A helical glutamate stands out in the site modelled here on Arabidopsis thaliana MTERF1, the chloroplastic transcription termination factor MTEF1: it gathers hydrogen bonds from the first heavy-chain loop of an antibody Fv. All structures and binding effects described here are inferred by computation, not measured.

Target sequence: AGETSDTGILFREKLIYLQDLNVDPHKALRVNPSLRSAPISSVVSVETLLSSTGLSRPAVGRILDMFPDLLTSDPESEILPVLRFLSNEISISEQDIPKSISRCPRLLISSVDYQLRPALTFLKTLGFVGRDTITSRNTVLLVSNVERTLIPKIEYLEEGLGFTREEVAKMVVRSPALLTYSVDNNLVPKVEFFIEEMRGDVKELKRFPQYFSFSLERKIKPRHRLLKEHGILMPLSEMLKVSDGQFNHWLLELRLRSAERR

Starting Fv: VH: QVQLVESGGGVVRPGRSLRLSCAASGFTFDNYGINWVRQAPGKGLEWVAIISWDGYNKYYRDSVKGRFTISRDDSKNTLYLQMNSLRTEDTAVYYCARHPYIWSGYRTFGMDVWGLGTTVTVSS VL: DIVMTQSPLSLSVTPGEPASISCRSSQSLLYSNGYNYLDWYLQKPGHSPQLLIYWGSYRASGVPDRFSGSGSGTEYTLKISRVEAEDVGVYYCMQALQTPFTFGQGTKLEIK

Predicted structure:
Amino acid sequence: AGETSDTGILFREKLIYLQDLNVDPHKALRVNPSLRSAPISSVVSVETLLSSTGLSRPAVGRILDMFPDLLTSDPESEILPVLRFLSNEISISEQDIPKSISRCPRLLISSVDYQLRPALTFLKTLGFVGRDTITSRNTVLLVSNVERTLIPKIEYLEEGLGFTREEVAKMVVRSPALLTYSVDNNLVPKVEFFIEEMRGDVKELKRFPQYFSFSLERKIKPRHRLLKEHGILMPLSEMLKVSDGQFNHWLLELRLRSAERR
Amino acid sequence: QVQLVESGGGVVRPGRSLRLSCAASGFTFDNYGINWVRQAPGKGLEWVAIISWDGYNKYYRDSVKGRFTISRDDSKNTLYLQMNSLRTEDTAVYYCARHPYIWSGYRTFGMDVWGLGTTVTVSS
Amino acid sequence: DIVMTQSPLSLSVTPGEPASISCRSSQSLLYSNGYNYLDWYLQKPGHSPQLLIYWGSYRASGVPDRFSGSGSGTEYTLKISRVEAEDVGVYYCMQALQTPFTFGQGTKLEIK
């Protein structure tokens, strides 16, 4: 099959086409060896479909460079179903389709039947429905495997924080980014620091799940250390939602008020 | 085989109606937008109408607005052109032509499959 | 409506020699996504039109590489590097940027 579609001259033309599109041809061939034998017309048809969504040529090139397997995909049977899924089942507007693809190009290499729809179905059970439904801004959740990725994160929040499934569901619907954080490299270290060093009440994490979006080393630990040194108690939201400049200003004001009462 | 076949042409008097059909085969019909394009005897090509893949959006040239209606029946893989109040100026060969991979917006990038055409003659 | 103007309207070419057809639009066919919405079609005698070029320079499937399209904005050119007997017919440019889609007048290519 591979040896029937290209000769040296035609193969060279395919490499030039890819370079003009800003796709690294050597990387593409390593990732997708079938590209060697694919007719250039088939490869161009993929660009054609993606561009018809409103994506610019540079954006198409970037996506194809990121995911070279797309270069040999059948547009009608493998890519178009993803686009129809985003439009019809997620209800993403025509104007937002190219933005959604640009934010999460992995959508295009994902099976609707075996990945996207199962993920959507699972997310609906957590409450991603109605006004809280999946939008063009968080379609990255749809490319996460339900059993290997989403469920373990839910289970950790249940078991690690002692919350019910319903409480965790409300947290993730309110803060969908929680489902994008690594259990081992993000959630666990931050929960351990909060409980063990900050001696925090886990109910505050339920109220302020944005805690997990802040850097443990660059923001959480330094600010906690300063508050501890001065004997100041501050809710997580007040401690973390402000810039370093505003935090230091507030800390100084609190210290001054404490000194005045003495 | 990817194919489009027109039918329903004929000879009619001005003011009468005809309904053209375009039968599609060999491809997933409801993934494509389809056009009607006509060609008067000895003249050039003239675009007439387009219908989007989902049937929701329809556009016409000004000279046929209000007289012609494009429609599709995806269960029969068939495109239609209902032509009312026909004029002698509507005399032409009528082609149906599909757009590859039209997602939305009706911006076309080539009519890659054409039918053989069906002849409409409007004369008194 | 976008007016499409072709030149020449008639062309007589010796087999094996090049041919060039120009198409001008009354406004730019370059869309904000960076593509030019200009098609070229060939209608051979007694046949339906067939797509040659879309987006100004993209060759349709099955079209020989002796056909090439170039241009941007308001000016487009179709070139045939070596004319063959089977290339006889009428060539049309068409803008596909906005409805109503409009064709040029056609260029009749004949063999000397």

Numbering is sequential along each chain. Binder residues are marked heavy or light, and unmarked residues belong to the target. The glutamate, Glu76, initially bonds with heavy Thr28, heavy Asn31 and heavy Tyr32. In CDR-H3, heavy Tyr101 lies against Leu49, Pro75 and Glu76, and heavy Trp103 against Thr53, Leu83, Ser87 and Ile97. Light-chain aromatics cover the helix from Val44 to Ser51, while light Asn33 meets Ser56 and Arg57.

Candidate 1 carries heavy p.Tyr56Arg and heavy p.Arg98Lys. Versus the starting Fv, which is the first working design, it is predicted to be an equally good binder. Neither original residue holds a steady contact, and of the replacements only heavy Arg56 reaches the target, grazing Ser87 and Asn88. Heavy Trp53 gains packing with Ser87, while heavy Tyr101 loses its backbone hydrogen bond to Ser52. Neither mutation is kept.

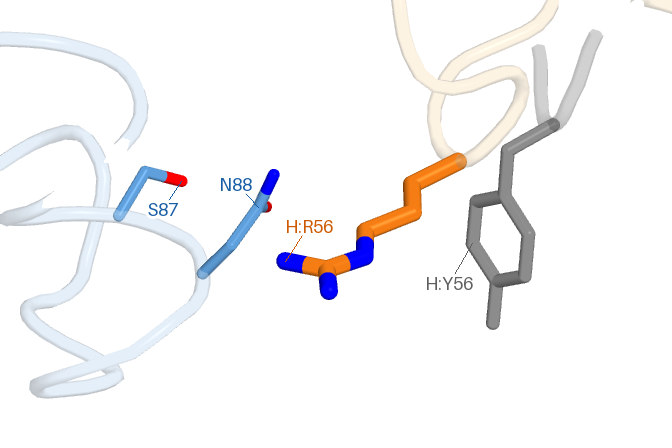
Heavy p.Tyr56Arg beside Ser87 and Asn88, with the old side chain gray, the new one orange and target residues blue. Throughout, dashed lines are the polar contacts of just the one model drawn; the text follows the consensus of the predictions, so the two can differ.

Candidate 2 introduces heavy p.Ile102Thr, heavy p.Val113Ile and light p.Ala60Phe. The computed outcome for binding is essentially no change. None of these positions engages the target before or after. Heavy Tyr101 shifts from Pro75 and Ser52 toward Leu80, and heavy Trp103 leaves Ile97. The working design stands.

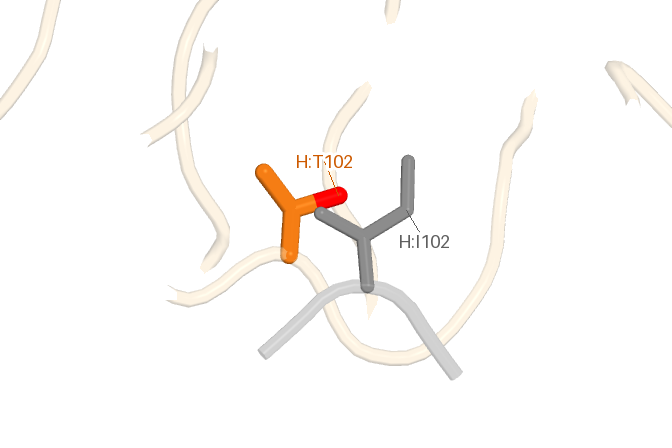
Heavy p.Ile102Thr, with no target residue close enough to draw.

Candidate 3 combines heavy p.Tyr56Ser, light p.Ala96His and light p.Thr99Tyr. Its predicted affinity stays about level with the working design. Old and new side chains alike lack steady contacts, which may explain why such changes in size are tolerated. The set is not retained.

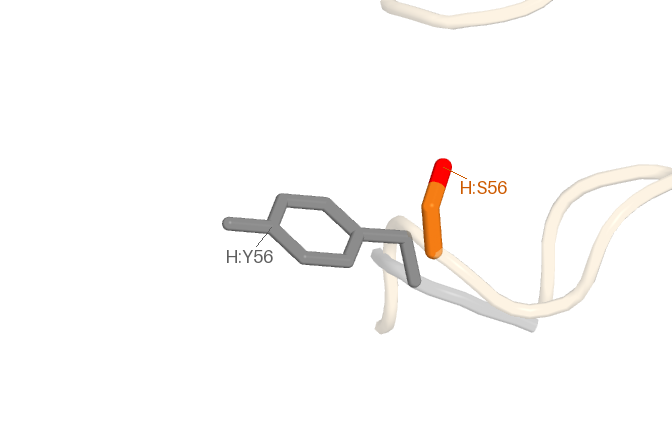
Heavy p.Tyr56Ser, with no target residue in drawing range.

With light p.Gly56Ala and light p.Ala60Phe, candidate 4, modelled binding holds. Neither position contacts the target. Elsewhere, heavy Arg107 gains a salt bridge to Glu94, and light Asn33 loses its backbone bond to Arg57 while gaining packing with Gly54. Gains and losses may cancel, and both mutations are set aside.

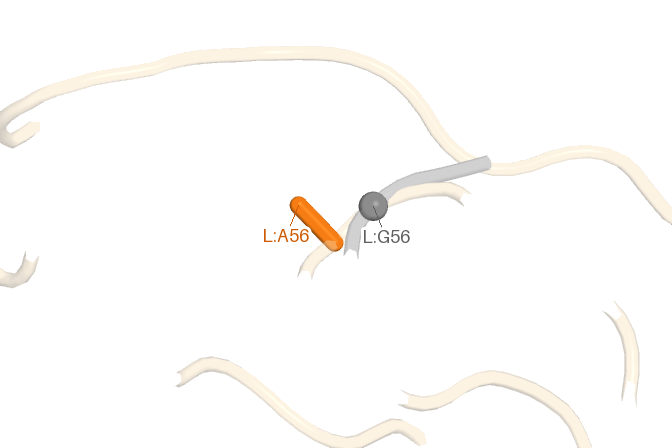
Light p.Gly56Ala, with no target residue near enough to show.

Candidate 5 brings together heavy p.Tyr56Ser, heavy p.Val113Ile and light p.Ser32Glu, and the modelled complex seems more tightly bound. The contacts do not explain this, since none of these residues steadily touches the target in either form. Both heavy mutations appear in earlier neutral candidates, which makes light Glu32 a possible contributor, but no variant isolates it. All three enter the working design.

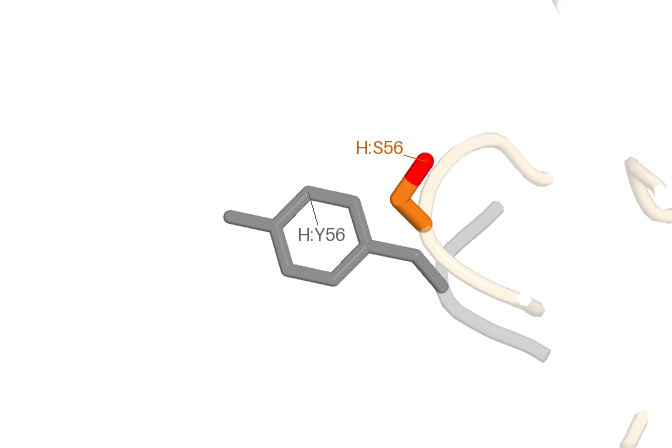
Heavy p.Tyr56Ser, with no target residue close enough to appear.

Candidate 6 carries heavy p.Asn57Ser and heavy p.Tyr101Trp. Versus the working design, it is predicted to be the weaker binder. Heavy position 57 stays off the interface. Heavy Tyr101, now resting on Thr48, Leu49 and Pro75, gives way to a tryptophan against Ser45, Pro75 and Glu76, and heavy Phe109 loses Ser52. Light Asp65 also approaches the like-charged Glu13. The larger ring may fit poorly in this version of the loop, although the two mutations are not separated. Both are dropped.

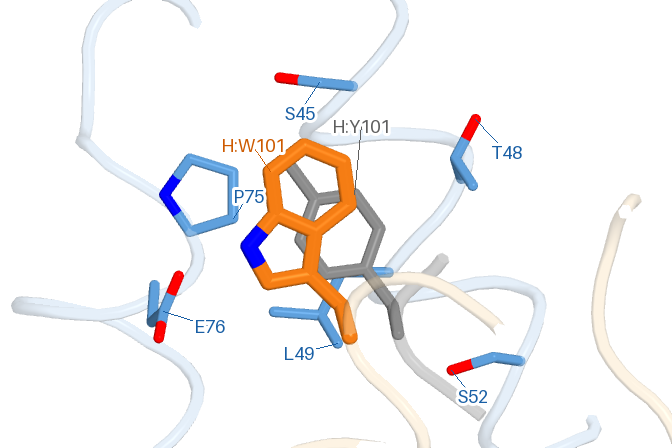
Heavy p.Tyr101Trp among Ser45, Thr48, Leu49, Ser52, Pro75 and Glu76.

Candidate 7 makes a single change, heavy p.Trp53Leu in CDR-H2. The predicted outcome for binding is a decline. The tryptophan lies against Arg84, whereas leucine only brushes it, and heavy Tyr32 loses its hydrogen bond to Glu76. A broad aromatic face suits the flat, charged end of an arginine, and a branched aliphatic chain is probably a poor substitute. The tryptophan stays.

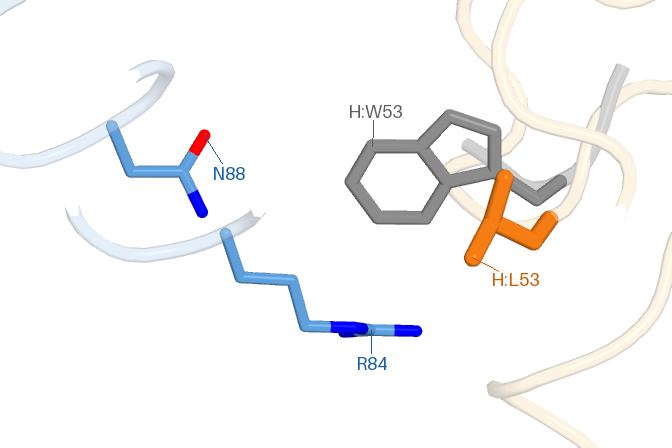
Heavy p.Trp53Leu beside Arg84 and Asn88.

For candidate 8, heavy p.Gly110Ala, computed affinity remains roughly level with the working design. This CDR-H3 position has no steady contact with or without the methyl group. A salt bridge appears between heavy Asp30 and Arg84 without evident benefit, and the glycine remains.

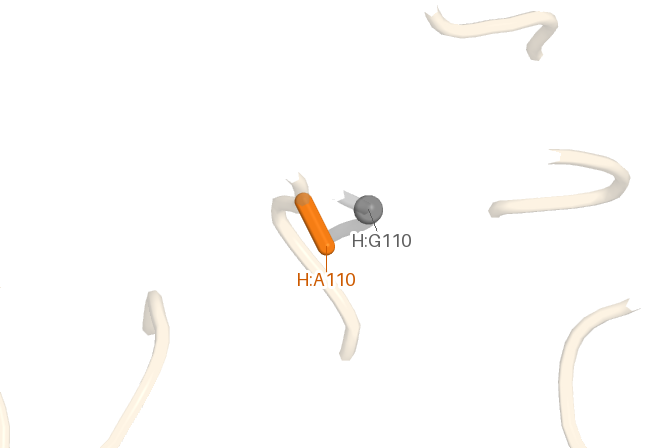
Heavy p.Gly110Ala, with no target residue within drawing distance.

Predicted binding with heavy p.Met111Phe, candidate 9, holds. Neither hydrophobic side chain engages the target. Further along the loop, heavy Trp103 and heavy Ser104 pick up contacts with Glu94, apparently to little effect. The mutation is not carried forward.

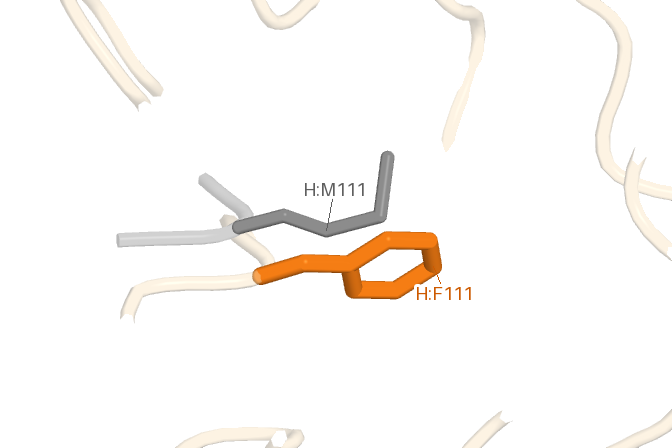
Heavy p.Met111Phe, with no target residue near enough to draw.

With heavy p.Trp103Phe, candidate 10, the modelled complex seems slightly more tightly bound. The tryptophan touches Thr53, Leu83 and Ile97, while the phenylalanine settles against Leu80 and Leu83. A smaller, wholly nonpolar ring plausibly suits these helical leucines. The salt bridge from heavy Asp30 to Arg84 also forms, but it accompanies no gain in candidates 6 and 8. The mutation joins the working design.

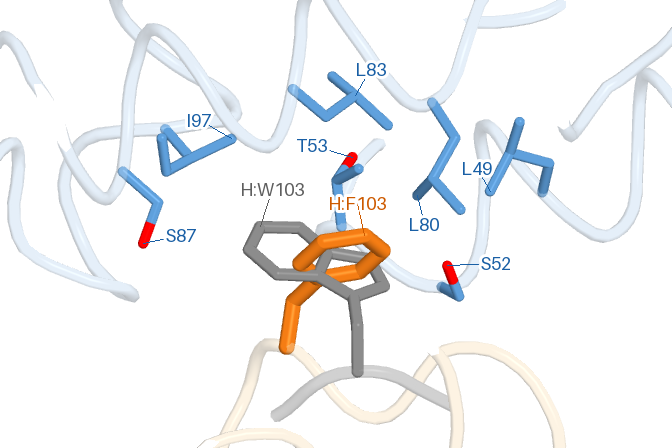
Heavy p.Trp103Phe among target residues including Thr53, Leu80, Leu83 and Ile97.

Candidate 11 carries light p.Gly56Ala alone. Versus the working design, it is expected to bind about equally well. The position again makes no steady contact. Heavy Ile102 takes over Leu49 as heavy Tyr101 loses contacts, and Glu94 gains both a hydrogen bond from heavy Trp53 and a like-charged neighbour in heavy Asp54. These shifts may offset each other, and the glycine is kept.

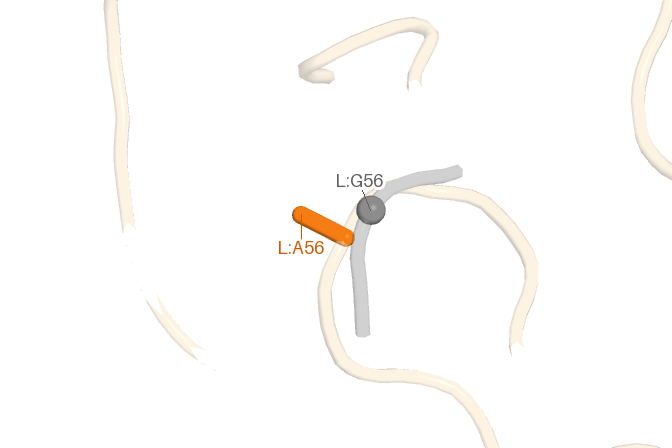
Light p.Gly56Ala, with no target residue in drawing range.

Candidate 12 alters CDR-H3 with heavy p.Tyr101Trp, heavy p.Ser104Thr and heavy p.Tyr106Lys. The predicted outcome is a slight improvement. Heavy Trp101 keeps the tyrosine's packing with Leu49 and Leu80, gives up Glu76 and the Ser52 backbone bond, and reaches Leu83. Heavy Thr104 rests against Glu94, which the serine only skims, and heavy position 106 remains out of contact. Meanwhile, heavy Phe103 leaves Leu80 and heavy Gly105 loses its bond to Glu94.

The contrast with candidate 6 suggests that the smaller ring at heavy position 103 leaves the new tryptophan room among the leucines. The accompanying mutations also differ, however, so none earns sole credit. All three are adopted.

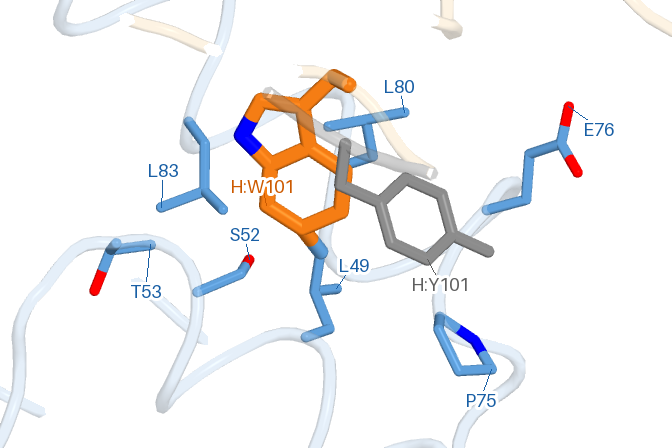
Heavy p.Tyr101Trp among target residues including Leu49, Ser52, Glu76, Leu80 and Leu83.

Candidate 13 is heavy p.Asp54Asn, and its modelled affinity stays close to that of the working design. The aspartate has no steady contact, and the neutral amide merely grazes Ser87 and Asn88. Glu94 trades packing with heavy Thr104 for a backbone bond from heavy Gly105, and light Tyr58 loses its hydrogen bond to Arg57. The aspartate is retained.

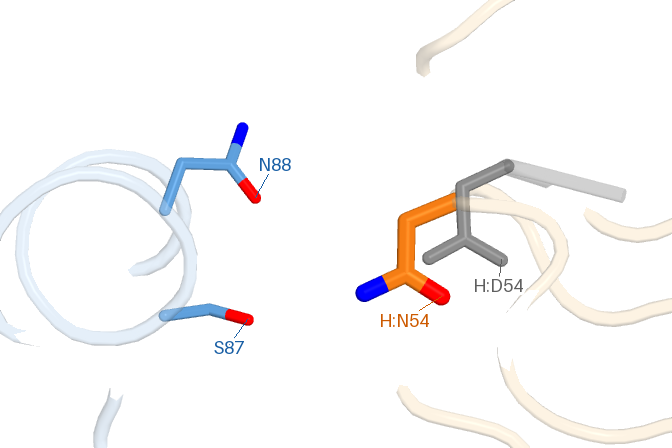
Heavy p.Asp54Asn beside Ser87 and Asn88.

Computed binding with heavy p.Ser56Gly, candidate 14, holds. Neither residue engages the target, consistent with this position lying at the margin of the site. Heavy Trp101 gains a backbone bond to Ser52 and heavy Phe103 regains Leu80, without a clear advantage. The serine stays.

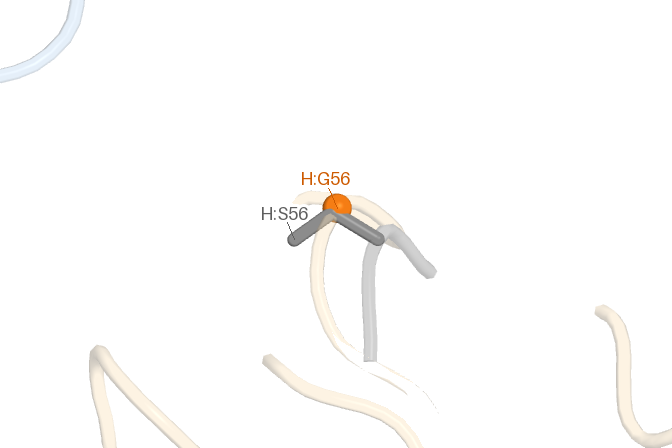
Heavy p.Ser56Gly, with no target residue close enough to show.

With light p.Asn33Lys, candidate 15, the modelled complex seems far more loosely bound. The CDR-L1 asparagine sits against Ser56 and makes a backbone-to-backbone hydrogen bond with Arg57. Lysine keeps neither contact, and light Tyr58 also loses its bond to Arg57. Each bond disappears in an earlier neutral candidate, so the cause is probably broader: a long, positive side chain near Arg57 may unseat this edge of the interface. The mutation is discarded.

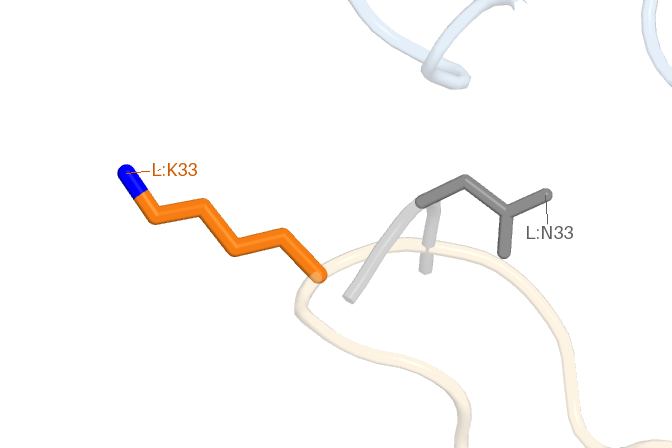
Light p.Asn33Lys, with the old binder laid onto the new pose and no target residue close enough to draw.

The best design overall is candidate 12. It carries p.Tyr56Ser, p.Tyr101Trp, p.Trp103Phe, p.Ser104Thr, p.Tyr106Lys and p.Val113Ile in the heavy chain, and p.Ser32Glu in the light chain. Its predicted binding is far better than that of the starting Fv, with moderate confidence in the modelled interface.

Final Fv: VH: QVQLVESGGGVVRPGRSLRLSCAASGFTFDNYGINWVRQAPGKGLEWVAIISWDGSNKYYRDSVKGRFTISRDDSKNTLYLQMNSLRTEDTAVYYCARHPWIFTGKRTFGMDIWGLGTTVTVSS VL: DIVMTQSPLSLSVTPGEPASISCRSSQSLLYENGYNYLDWYLQKPGHSPQLLIYWGSYRASGVPDRFSGSGSGTEYTLKISRVEAEDVGVYYCMQALQTPFTFGQGTKLEIK

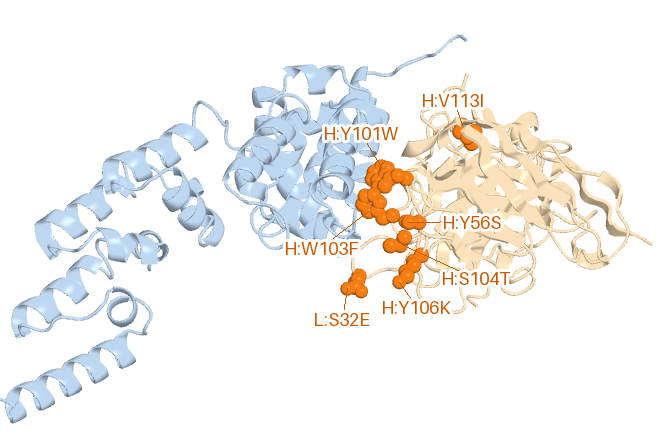
The final complex, with the target pale blue, the binder pale orange and side chains that differ from the start as orange spheres.

The predictions favor a binder that covers Leu49, Leu80 and Leu83 with aromatic surface from CDR-H3. Ring sizes at heavy positions 101 and 103 seem best chosen together: tryptophan with phenylalanine fares best, alongside heavy Thr104 against Glu94. Heavy Trp53 supplies a broad ring for Arg84, and heavy Asn31 and heavy Tyr32 supply hydrogen bonds to Glu76. Light Tyr35, light Tyr54, light Trp55 and light Tyr58 provide rings and hydroxyls around Glu47, Thr48 and Ser51, though alternatives there are untested. The predictions also favor keeping the compact, neutral light Asn33 beside Ser56 and Arg57, and retaining heavy Ser56, heavy Ile113 and light Glu32 as a group, although most changes away from the interface are neutral. They disfavor leucine at heavy position 53, possibly tryptophans at both heavy 101 and heavy 103, and above all lysine at light position 33.